The target was a bacterial DUF2249 domain-containing protein, possibly just one domain of it.

Target sequence: MTTTSTKTTVDVRTIAPRDRHPLIFGTFSSLAQDEALLLINDHDPKPLYYQFQAEHGGEFSWEYLEEGPDVWRVRIGRVAACCS

Starting antibody Fv, with heavy (H:) and light (L:) chains each numbered sequentially: VH: DVQLQESGPSLVKPSQTLSLTCSVTGDADDDYFWSWIRKFPGNRLEYMGYVLYSGSSYYNPSLKSRISITRDTSKNQYYLDLNSVTTEDTATYYCANLFTGYWGQGTLVTVSA VL: DIVLTQSPATLSVTPGNSVSLSCRASQSVGRRLHWYQQKSHESPRLLIKYAKTLASGIPSRFSGSGSGTDFTLSINSVETEDFGMYFCQQDNDEPITFGGGTKLEIK

Predicted starting complex, target first:
């Protein structure tokens, strides 16, 4: 995958758990193609990965940059749908 | 604090559909990732699948054509349907979120004529 | 599917002694290996997450180590409340899988 630039940072560590997903998906929806958000979380966001697969399969990239134990950083990029 | 509770019949006849409900109370976590797991006699655990808040589901390939996992977000309930059961489906069934570590108490379902 | 092989199947120990339980994965799961305890008539309880991190409320006599394919759960100075089943679980690859378990019993 070619370079996907980080457009913004979404740090949810001080945000109530129930509000985190709306913020993350809202931010993702505002990204242009080849832009990314940097998610900073206090726990493994792997369940969020599954939600991205279900809703945006083939249209996102997912790269762990830091894997805990206290801080988890994931770069979530918007990519063009790769439908052949 | 989140609590999960399984409910449904404890006895099901072969060839019928096993249907269970998981009721979730307390603060929901941010992942909305609710799963069904079963434990067979002899202590073997099997991950059955999950349902997301959106209604999208994943099923273990070992169960694929027989299983359905659905939800009703207005009731905060999640459901397991397992079709065409046999005595080999006798197990304790749990609803759980494996990423948070919350498990229900489990319900034993016996499949017997 | 990733197969998790736990050994030994049964481990007999006198309270006060220390033990180690092994879990081997059929292919690398990185650090995504978790340990559960299940006592008779109880639901599984998460002990260790991501190979080494104690779950909330778990006594410090429990510890985990390993990465990749070889993992160990250690219990320093086993107490009578520790007897029961221990399972490893991976969530690196779908489907999520569990090991066959190690039964810890009184000698």
């Amino acid at each position: 995958m070619t370079t996907t630039s980080t457009k913004t940072t979404v740090d949810v560590r001080t945000i109530a758990p129930r509000d985190r997903h709306p913020l993350i998906f809202g931010t993702f929806s505002s990204l242009a193609q080849d832009e990314a958000l940097l998610l900073i979380n206090d726990h493994d966001p792997k369940p969020l990965y599954y939600q991205f697969q279900a809703e945006h399969g083939g249209e996102f990239s997912w790269e762990y940059l830091e894997e805990g134990p206290d801080v988890w950083r994931v770069r979530i990029g918007r990519v063009a749908a790769c439908c052949s | 604090d989140v609590q999960l509770q399984e409910s449904g019949p404890s006895l099901v006849k072969p060839s019928q559909t096993l249907s269970l409900t998981c009721s979730v109370t307390g603060d929901a976590d941010d992942d909305y990732f609710w799963s069904w797991i079963r434990k067979f006699p002899g202590n073997r655990l099997e991950y059955m699948g999950y349902v997301l808040y959106s209604g999208s589901s994943y099923y273990n390939p070992s169960l694929k054509s027989r299983i359905s996992i659905t939800r009703d977000t207005s009731k905060n309930q999640y459901y397991l349907d397992l079709n065409s059961v046999t005595t080999e489906d006798t197990a304790t069934y749990y609803c759980a979120n494996l990423f948070t570590g919350y498990w229900g108490q489990g319900t034993l379902v016996t499949v017997s004529a | 599917d990733i197969v998790l092989t736990q050994s030994p199947a049964t481990l007999s120990v006198t309270p006060g002694n220390s033990v180690s339980l092994s879990c081997r994965a059929s292919q690398s799961v990185g650090r995504r290996l978790h340990w559960y305890q299940q006592k008779s008539h109880e639901s599984p309880r998460l002990l260790i997450k991501y190979a080494k991190t104690l779950a909330s409320g778990i006594p410090s006599r429990f510890s985990g180590s390993g990465s990749g394919t070889d993992f160990t759960l250690s219990i320093n100075s086993v107490e009578t409340e520790d007897f029961g089943m221990y399972f490893c679980q991976q969530d690196n690859d779908e489907p999520i899988t569990f090991g066959g378990g190690t039964k810890l019993e009184i000698k």

All structures and binding outcomes here were predicted computationally, and none was measured by experiment.

The first variant combined H:F33M and H:F99G, and its predicted effect was negative. H:Phe33 in CDR-H1 and H:Phe99 in CDR-H3 had both rested against the target's helical residues Pro47 and Tyr50, with H:Phe99 also reaching Lys46. The variant could not be placed reliably. Exchanging two rings for a flexible chain and no side chain at all probably removed too much nonpolar surface.

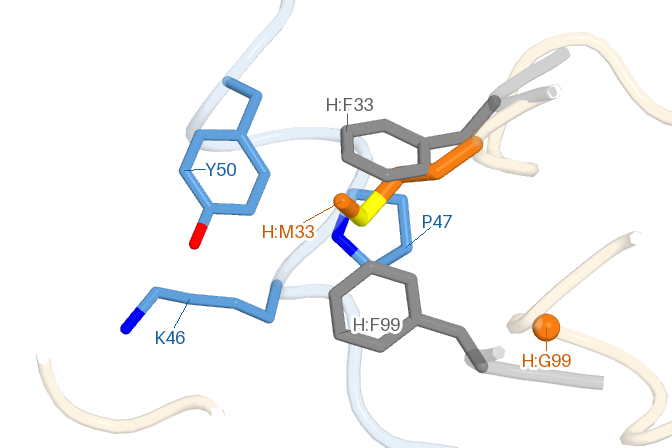
H:F33M and H:F99G are laid onto the earlier pose near target Lys46, Pro47 and Tyr50, with old side chains gray, new ones orange and target residues blue. Dashes in these pictures mark polar contacts in a single prediction; some don't hold up in repeat predictions, and the text doesn't count them.

With H:L52F and L:Y50K, the modelled interface deteriorated relative to the start. In CDR-H2, H:Phe52 extended the leucine's contact with target Gln51 to Pro47 and Tyr50. In CDR-L2, L:Tyr50 had hydrogen-bonded to target Asp44 and packed against it and Trp72, whereas the lysine formed a salt bridge to Asp44 and still touched Trp72. These contacts looked reasonable and did not explain the decline.

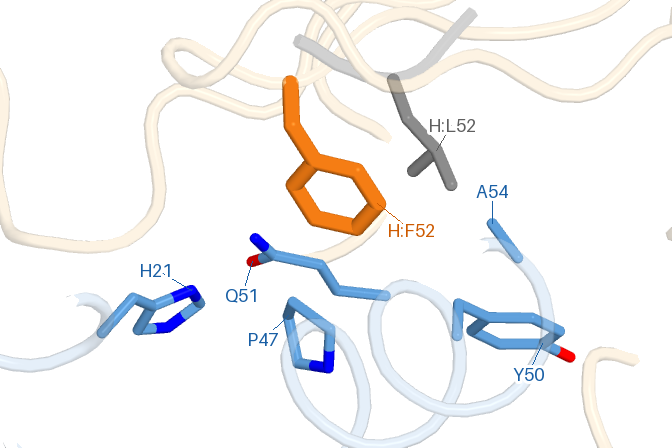
H:L52F is shown with target Pro47, Tyr50 and Gln51.

H:D30E, H:Y32N, H:F33M and H:F99G together underperformed in silico. H:Asp30 had lain against target Pro17 and Arg20 and hydrogen-bonded to His43, while H:Tyr32 only grazed Arg18. No dependable pose emerged. The first variant's two mutations recurred here and may have been enough to account for that.

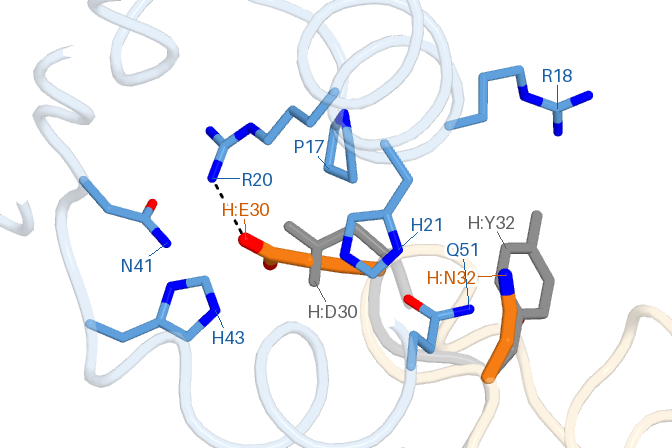
H:D30E and H:Y32N appear beside target Pro17, Arg18, Arg20 and His43.

The combination of H:D30T, H:F99V, L:Y50M and L:D91Y was predicted to be neutral. The first three gave up contacts, leaving H:Thr30 on target Pro17, H:Val99 on Pro47 and L:Met50 on Trp72. In CDR-L3, however, a marginal aspartate became L:Tyr91, which hydrogen-bonded to target Asp44, packed against Asp44 and Lys46, and made a backbone hydrogen bond with Tyr50. Gains and losses may have cancelled, and the start remained the running best.

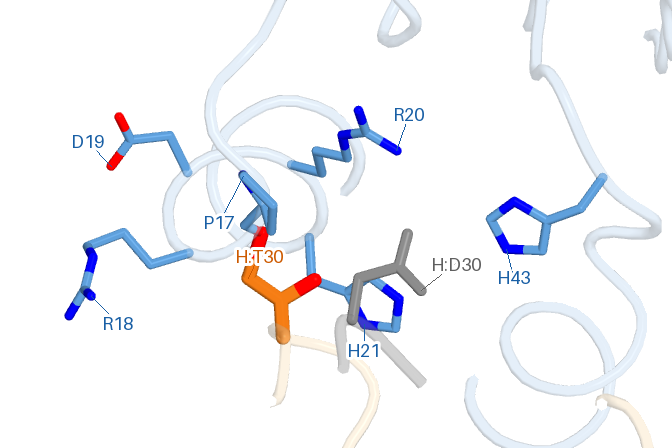
H:D30T is drawn with target Pro17, Arg20 and His43.

For H:D27E, H:Y32R, H:F33N and L:T53I, the predicted effect was negative. Of the replaced residues, only H:Phe33 had made substantial contact, and the new binding arrangement was uncertain. A small polar amide seemed a poor partner for the rings of target Pro47 and Tyr50, though the other mutations could have contributed.

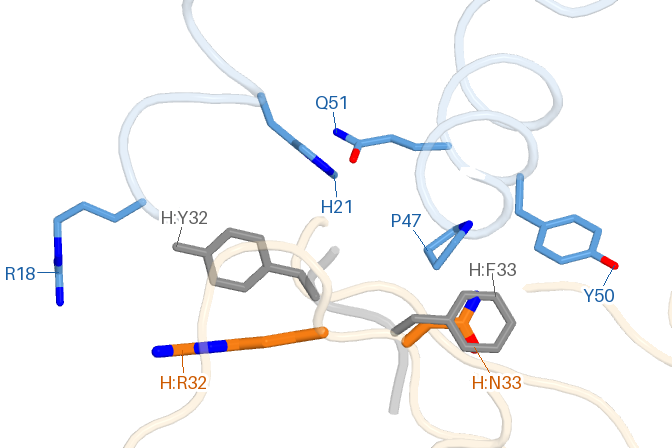
H:F33N and H:Y32R are shown near target Arg18, Pro47 and Tyr50.

A variant carrying H:D30Q, H:F99I, L:R32D and L:N92Y was predicted to be deleterious. L:Arg32 in CDR-L1 had formed a salt bridge with target Asp44 and packed against Lys46, despite the latter's like charge. An aspartate there would be expected to repel Asp44. The contacts of H:Asp30 and H:Phe99 were also at stake, and without a trustworthy pose the causes could not be separated.

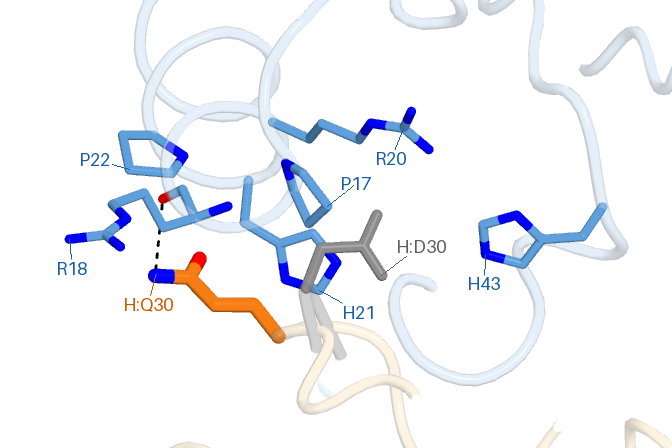
H:D30Q appears with target Pro17, Arg20 and His43.

The modelled interface deteriorated sharply with H:Y32L, H:F33L, L:R31A and L:R32W. L:Arg31 had only brushed target Glu67, but losing it along with L:Arg32 removed both positive charges facing Glu67 and Asp44. That plausibly mattered, although the ring on Pro47 and Tyr50 also went and the complex was too uncertain to inspect.

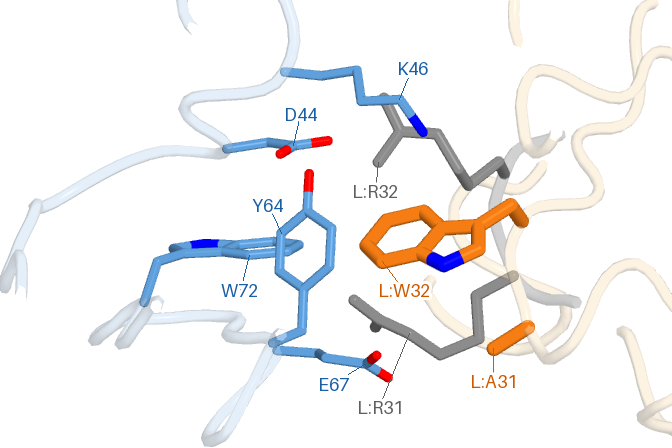
L:R32W and L:R31A are drawn near target Asp44, Lys46 and Glu67.

H:D27E, H:D31M, H:F99H and L:R32S underperformed in silico by a wide margin. H:Asp31 and H:Phe99 had both touched target Pro47, and a serine could not reproduce the L:Arg32 salt bridge. Disturbing both chains' footholds at once may explain why no clear pose was found.

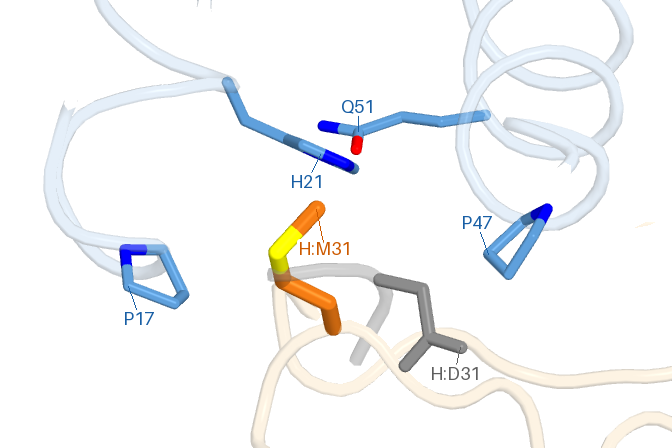
H:D31M is shown among target Pro17, His21, Pro47 and Gln51.

With H:Y58R and L:E94Q, the modelled interface improved. H:Tyr58 in CDR-H2 had made no lasting contact, whereas the longer arginine hydrogen-bonded to target Gln53. L:Gln94 in CDR-L3 kept the glutamate's packing on target Tyr50 and added a hydrogen bond to it. Elsewhere, L:Arg31 gained a salt bridge to Glu67 and H:Asp29 met Pro17, while H:Asp31 left Pro47. Better polar pairing along the helix probably helped, and both mutations were carried forward in the new running best.

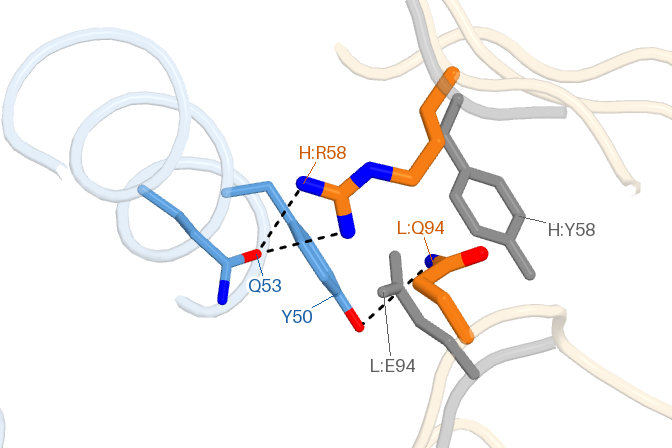
L:E94Q and H:Y58R appear with target Tyr50 and Gln53.

Adding L:R31S and L:Y50K had a negative predicted effect. The serine lost the salt bridge to target Glu67. L:Lys50 paired with Glu67 instead and stayed against Trp72, but the tyrosine's hydrogen bond and packing with Asp44 disappeared. Both variants with this lysine had now declined, suggesting that an added charge was no substitute for the ring.

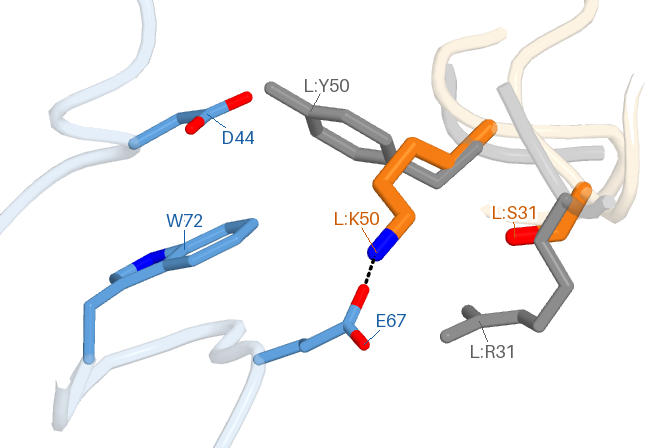
L:Y50K and L:R31S are shown with target Asp44, Glu67 and Trp72.

H:A28Y with L:R32W was predicted to be deleterious. H:Tyr28 found no stable partner, where the alanine had skimmed target Pro17. L:Trp32 packed against target Lys46, Tyr64 and Glu67 but traded the Asp44 salt bridge for a hydrogen bond. Other contacts shifted too, and H:Tyr50 lost its packing on target Tyr50. The broader contact of the tryptophan apparently did not repay these losses.

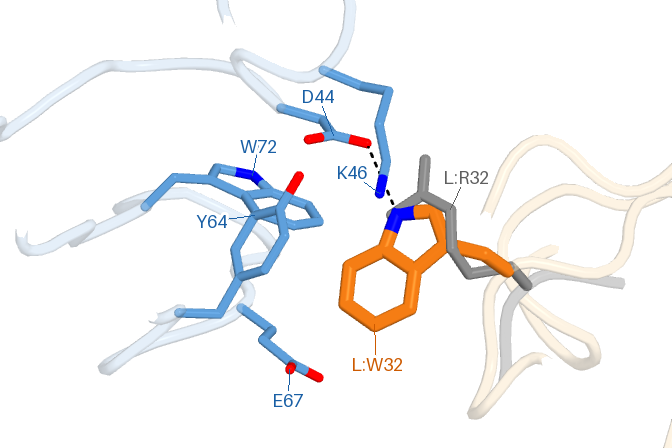
L:R32W is drawn with target Asp44, Lys46, Tyr64 and Glu67.

The variant with H:Y32N, H:F33L, H:S56N and H:F99M outperformed the running best in silico. H:Asn56 packed on target Ala54 and hydrogen-bonded to Glu55, where the serine had hardly reached Ala54. H:Leu33 kept target Tyr50 but released Pro47, which H:Asn32 just grazed. H:Met99 lay against Asp44 and Pro47, giving up Lys46 and Tyr50. H:Leu52 also gained Pro47, and H:Ser54 met Gln51. Slimmer nonpolar side chains may have let CDR-H2 settle against the helix. All four mutations were kept, though none could be credited alone, and H:Y32N and H:F33L had each appeared in a losing combination.

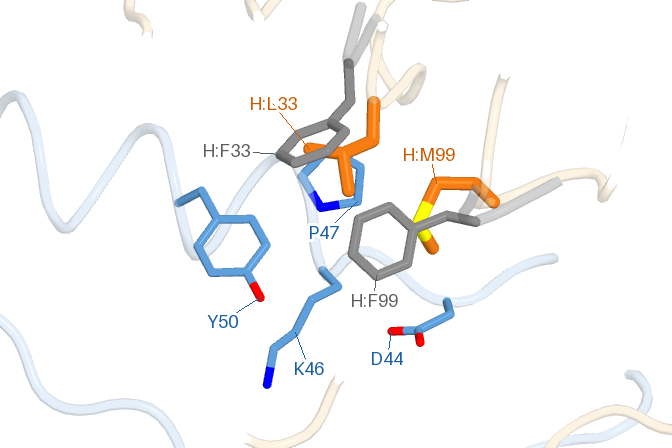
H:F99M and H:F33L appear beside target Asp44, Lys46, Pro47 and Tyr50.

The predicted effect of H:Y50W, H:Y53L, H:N56K and H:R58K was strongly negative. H:Trp50 still packed on target Tyr50, and H:Leu53 lost only a faint contact with Arg18. The lysines, however, lost the hydrogen bonds to Glu55 and Gln53, and L:Arg32 slipped off Lys46. Lysine failed to pair even with acidic Glu55, suggesting that side-chain geometry mattered more here than charge.

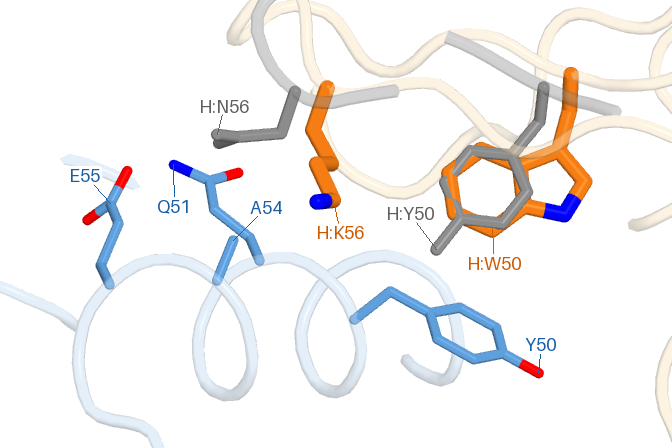
H:N56K and H:Y50W are shown with target Tyr50, Ala54 and Glu55.

H:D29N and L:N92V left the modelled interface about as good as before. H:Asn29 touched target Arg18 in place of Pro17, and L:Val92 remained as marginal to Lys46 as the asparagine had been. Both positions seemed tolerant, and the running best stood.

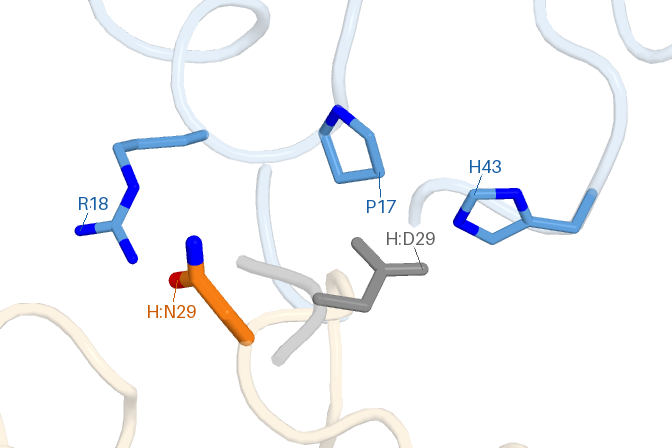
H:D29N is drawn near target Pro17, Arg18 and His43.

Together, H:L33N and L:Y50D were predicted to be highly deleterious. H:Leu33 had covered target Tyr50, while L:Tyr50 had engaged Asp44 and Trp72. No credible pose remained, probably because both packing side chains became small and polar, with one placing a negative charge beside Asp44.

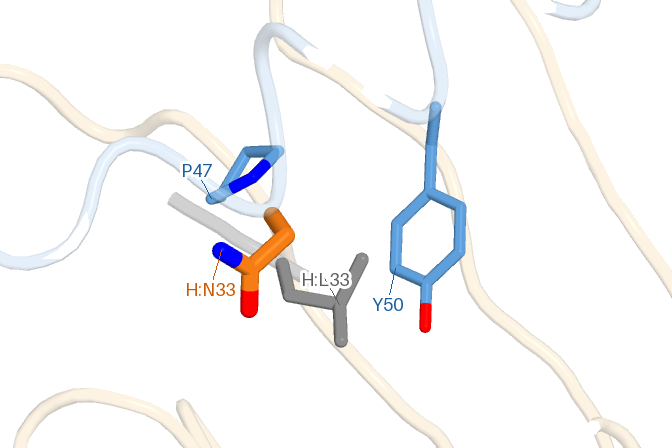
H:L33N is laid onto the earlier pose beside target Pro47 and Tyr50.

Under H:D31H, H:L33V, H:L52S and H:S54K, the modelled interface deteriorated severely. In the running best, H:Asp31 had hydrogen-bonded to target His21 and His43, while the other three residues had together covered Pro47, Tyr50 and Gln51. The variant's placement was unresolved. Shortening both leucines likely weakened the helix packing, and histidine may have been unable to replace the carboxylate.

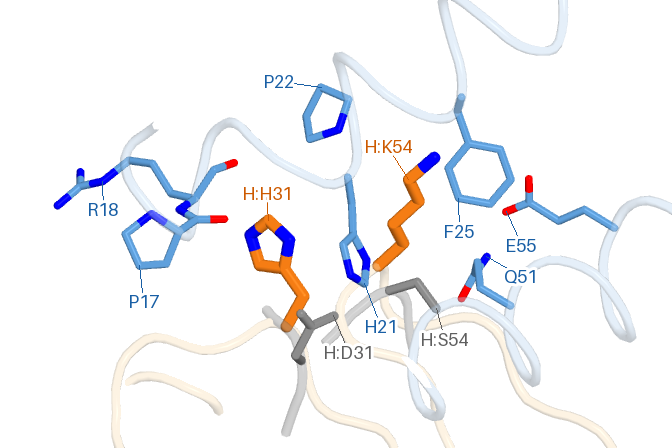
H:D31H and H:S54K appear near target His21, Gln51 and Glu55.

H:A28S, H:D29N, H:W34F and L:G30K were predicted to be beneficial. H:Asn29 touched target Pro17 as the aspartate had, the other three new residues made no persistent contact, and H:Asp31 lost its hydrogen bond to His21. The contacts did not explain the gain, although a change in loop shape was possible. All four mutations entered the running best.

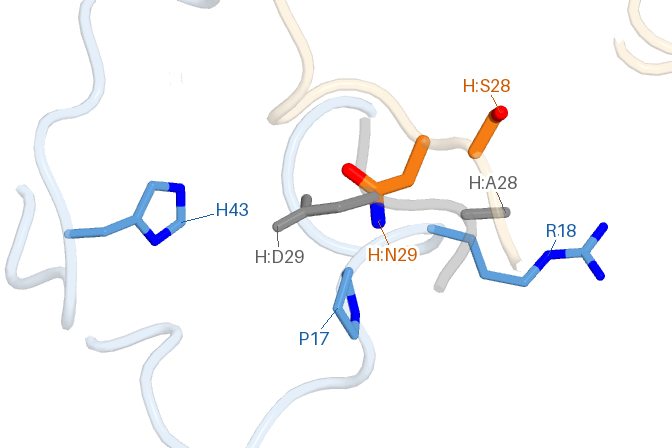
H:D29N and H:A28S are shown near target Pro17, Arg18 and His43.

That variant was the best overall and far outperformed the start in silico, with a confidently modelled interface. It carried H:A28S, H:D29N, H:Y32N, H:F33L, H:W34F, H:S56N, H:Y58R, H:F99M, L:G30K and L:E94Q.

Final design: VH: DVQLQESGPSLVKPSQTLSLTCSVTGDSNDDNLFSWIRKFPGNRLEYMGYVLYSGNSRYNPSLKSRISITRDTSKNQYYLDLNSVTTEDTATYYCANLMTGYWGQGTLVTVSA VL: DIVLTQSPATLSVTPGNSVSLSCRASQSVKRRLHWYQQKSHESPRLLIKYAKTLASGIPSRFSGSGSGTDFTLSINSVETEDFGMYFCQQDNDQPITFGGGTKLEIK

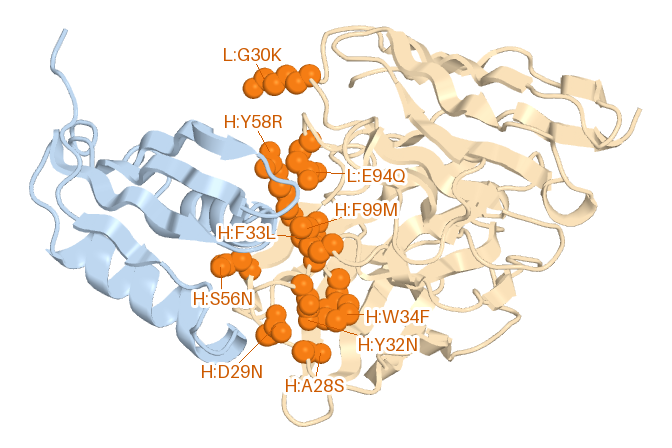
The whole final complex shows the target in pale blue, the binder in pale orange and side chains that differ from the start as orange spheres.

Overall, the predictions favored nonpolar cover for the target's Pro47 and Tyr50, supplied by H:Leu33, H:Tyr50, H:Leu52 and H:Met99. Aromatic rings were not required at H:33 or H:99. Around that core they favored hydrogen-bonding side chains: H:Arg58 for target Gln53, L:Gln94 for Tyr50 and H:Asp31 for His43, with H:Asn56 beside Ala54 and Glu55. The target's acidic Asp44 and Glu67 were best served by L:Arg32 and L:Arg31, with L:Tyr50 spanning Asp44 and Trp72.

The predictions argued against asparagine at H:33, glycine at H:99, lysine at H:56, H:58 or L:50, acids facing Asp44, and any tested replacement of L:Arg32. Because every variant combined mutations, these preferences were inferences from patterns and not isolated effects.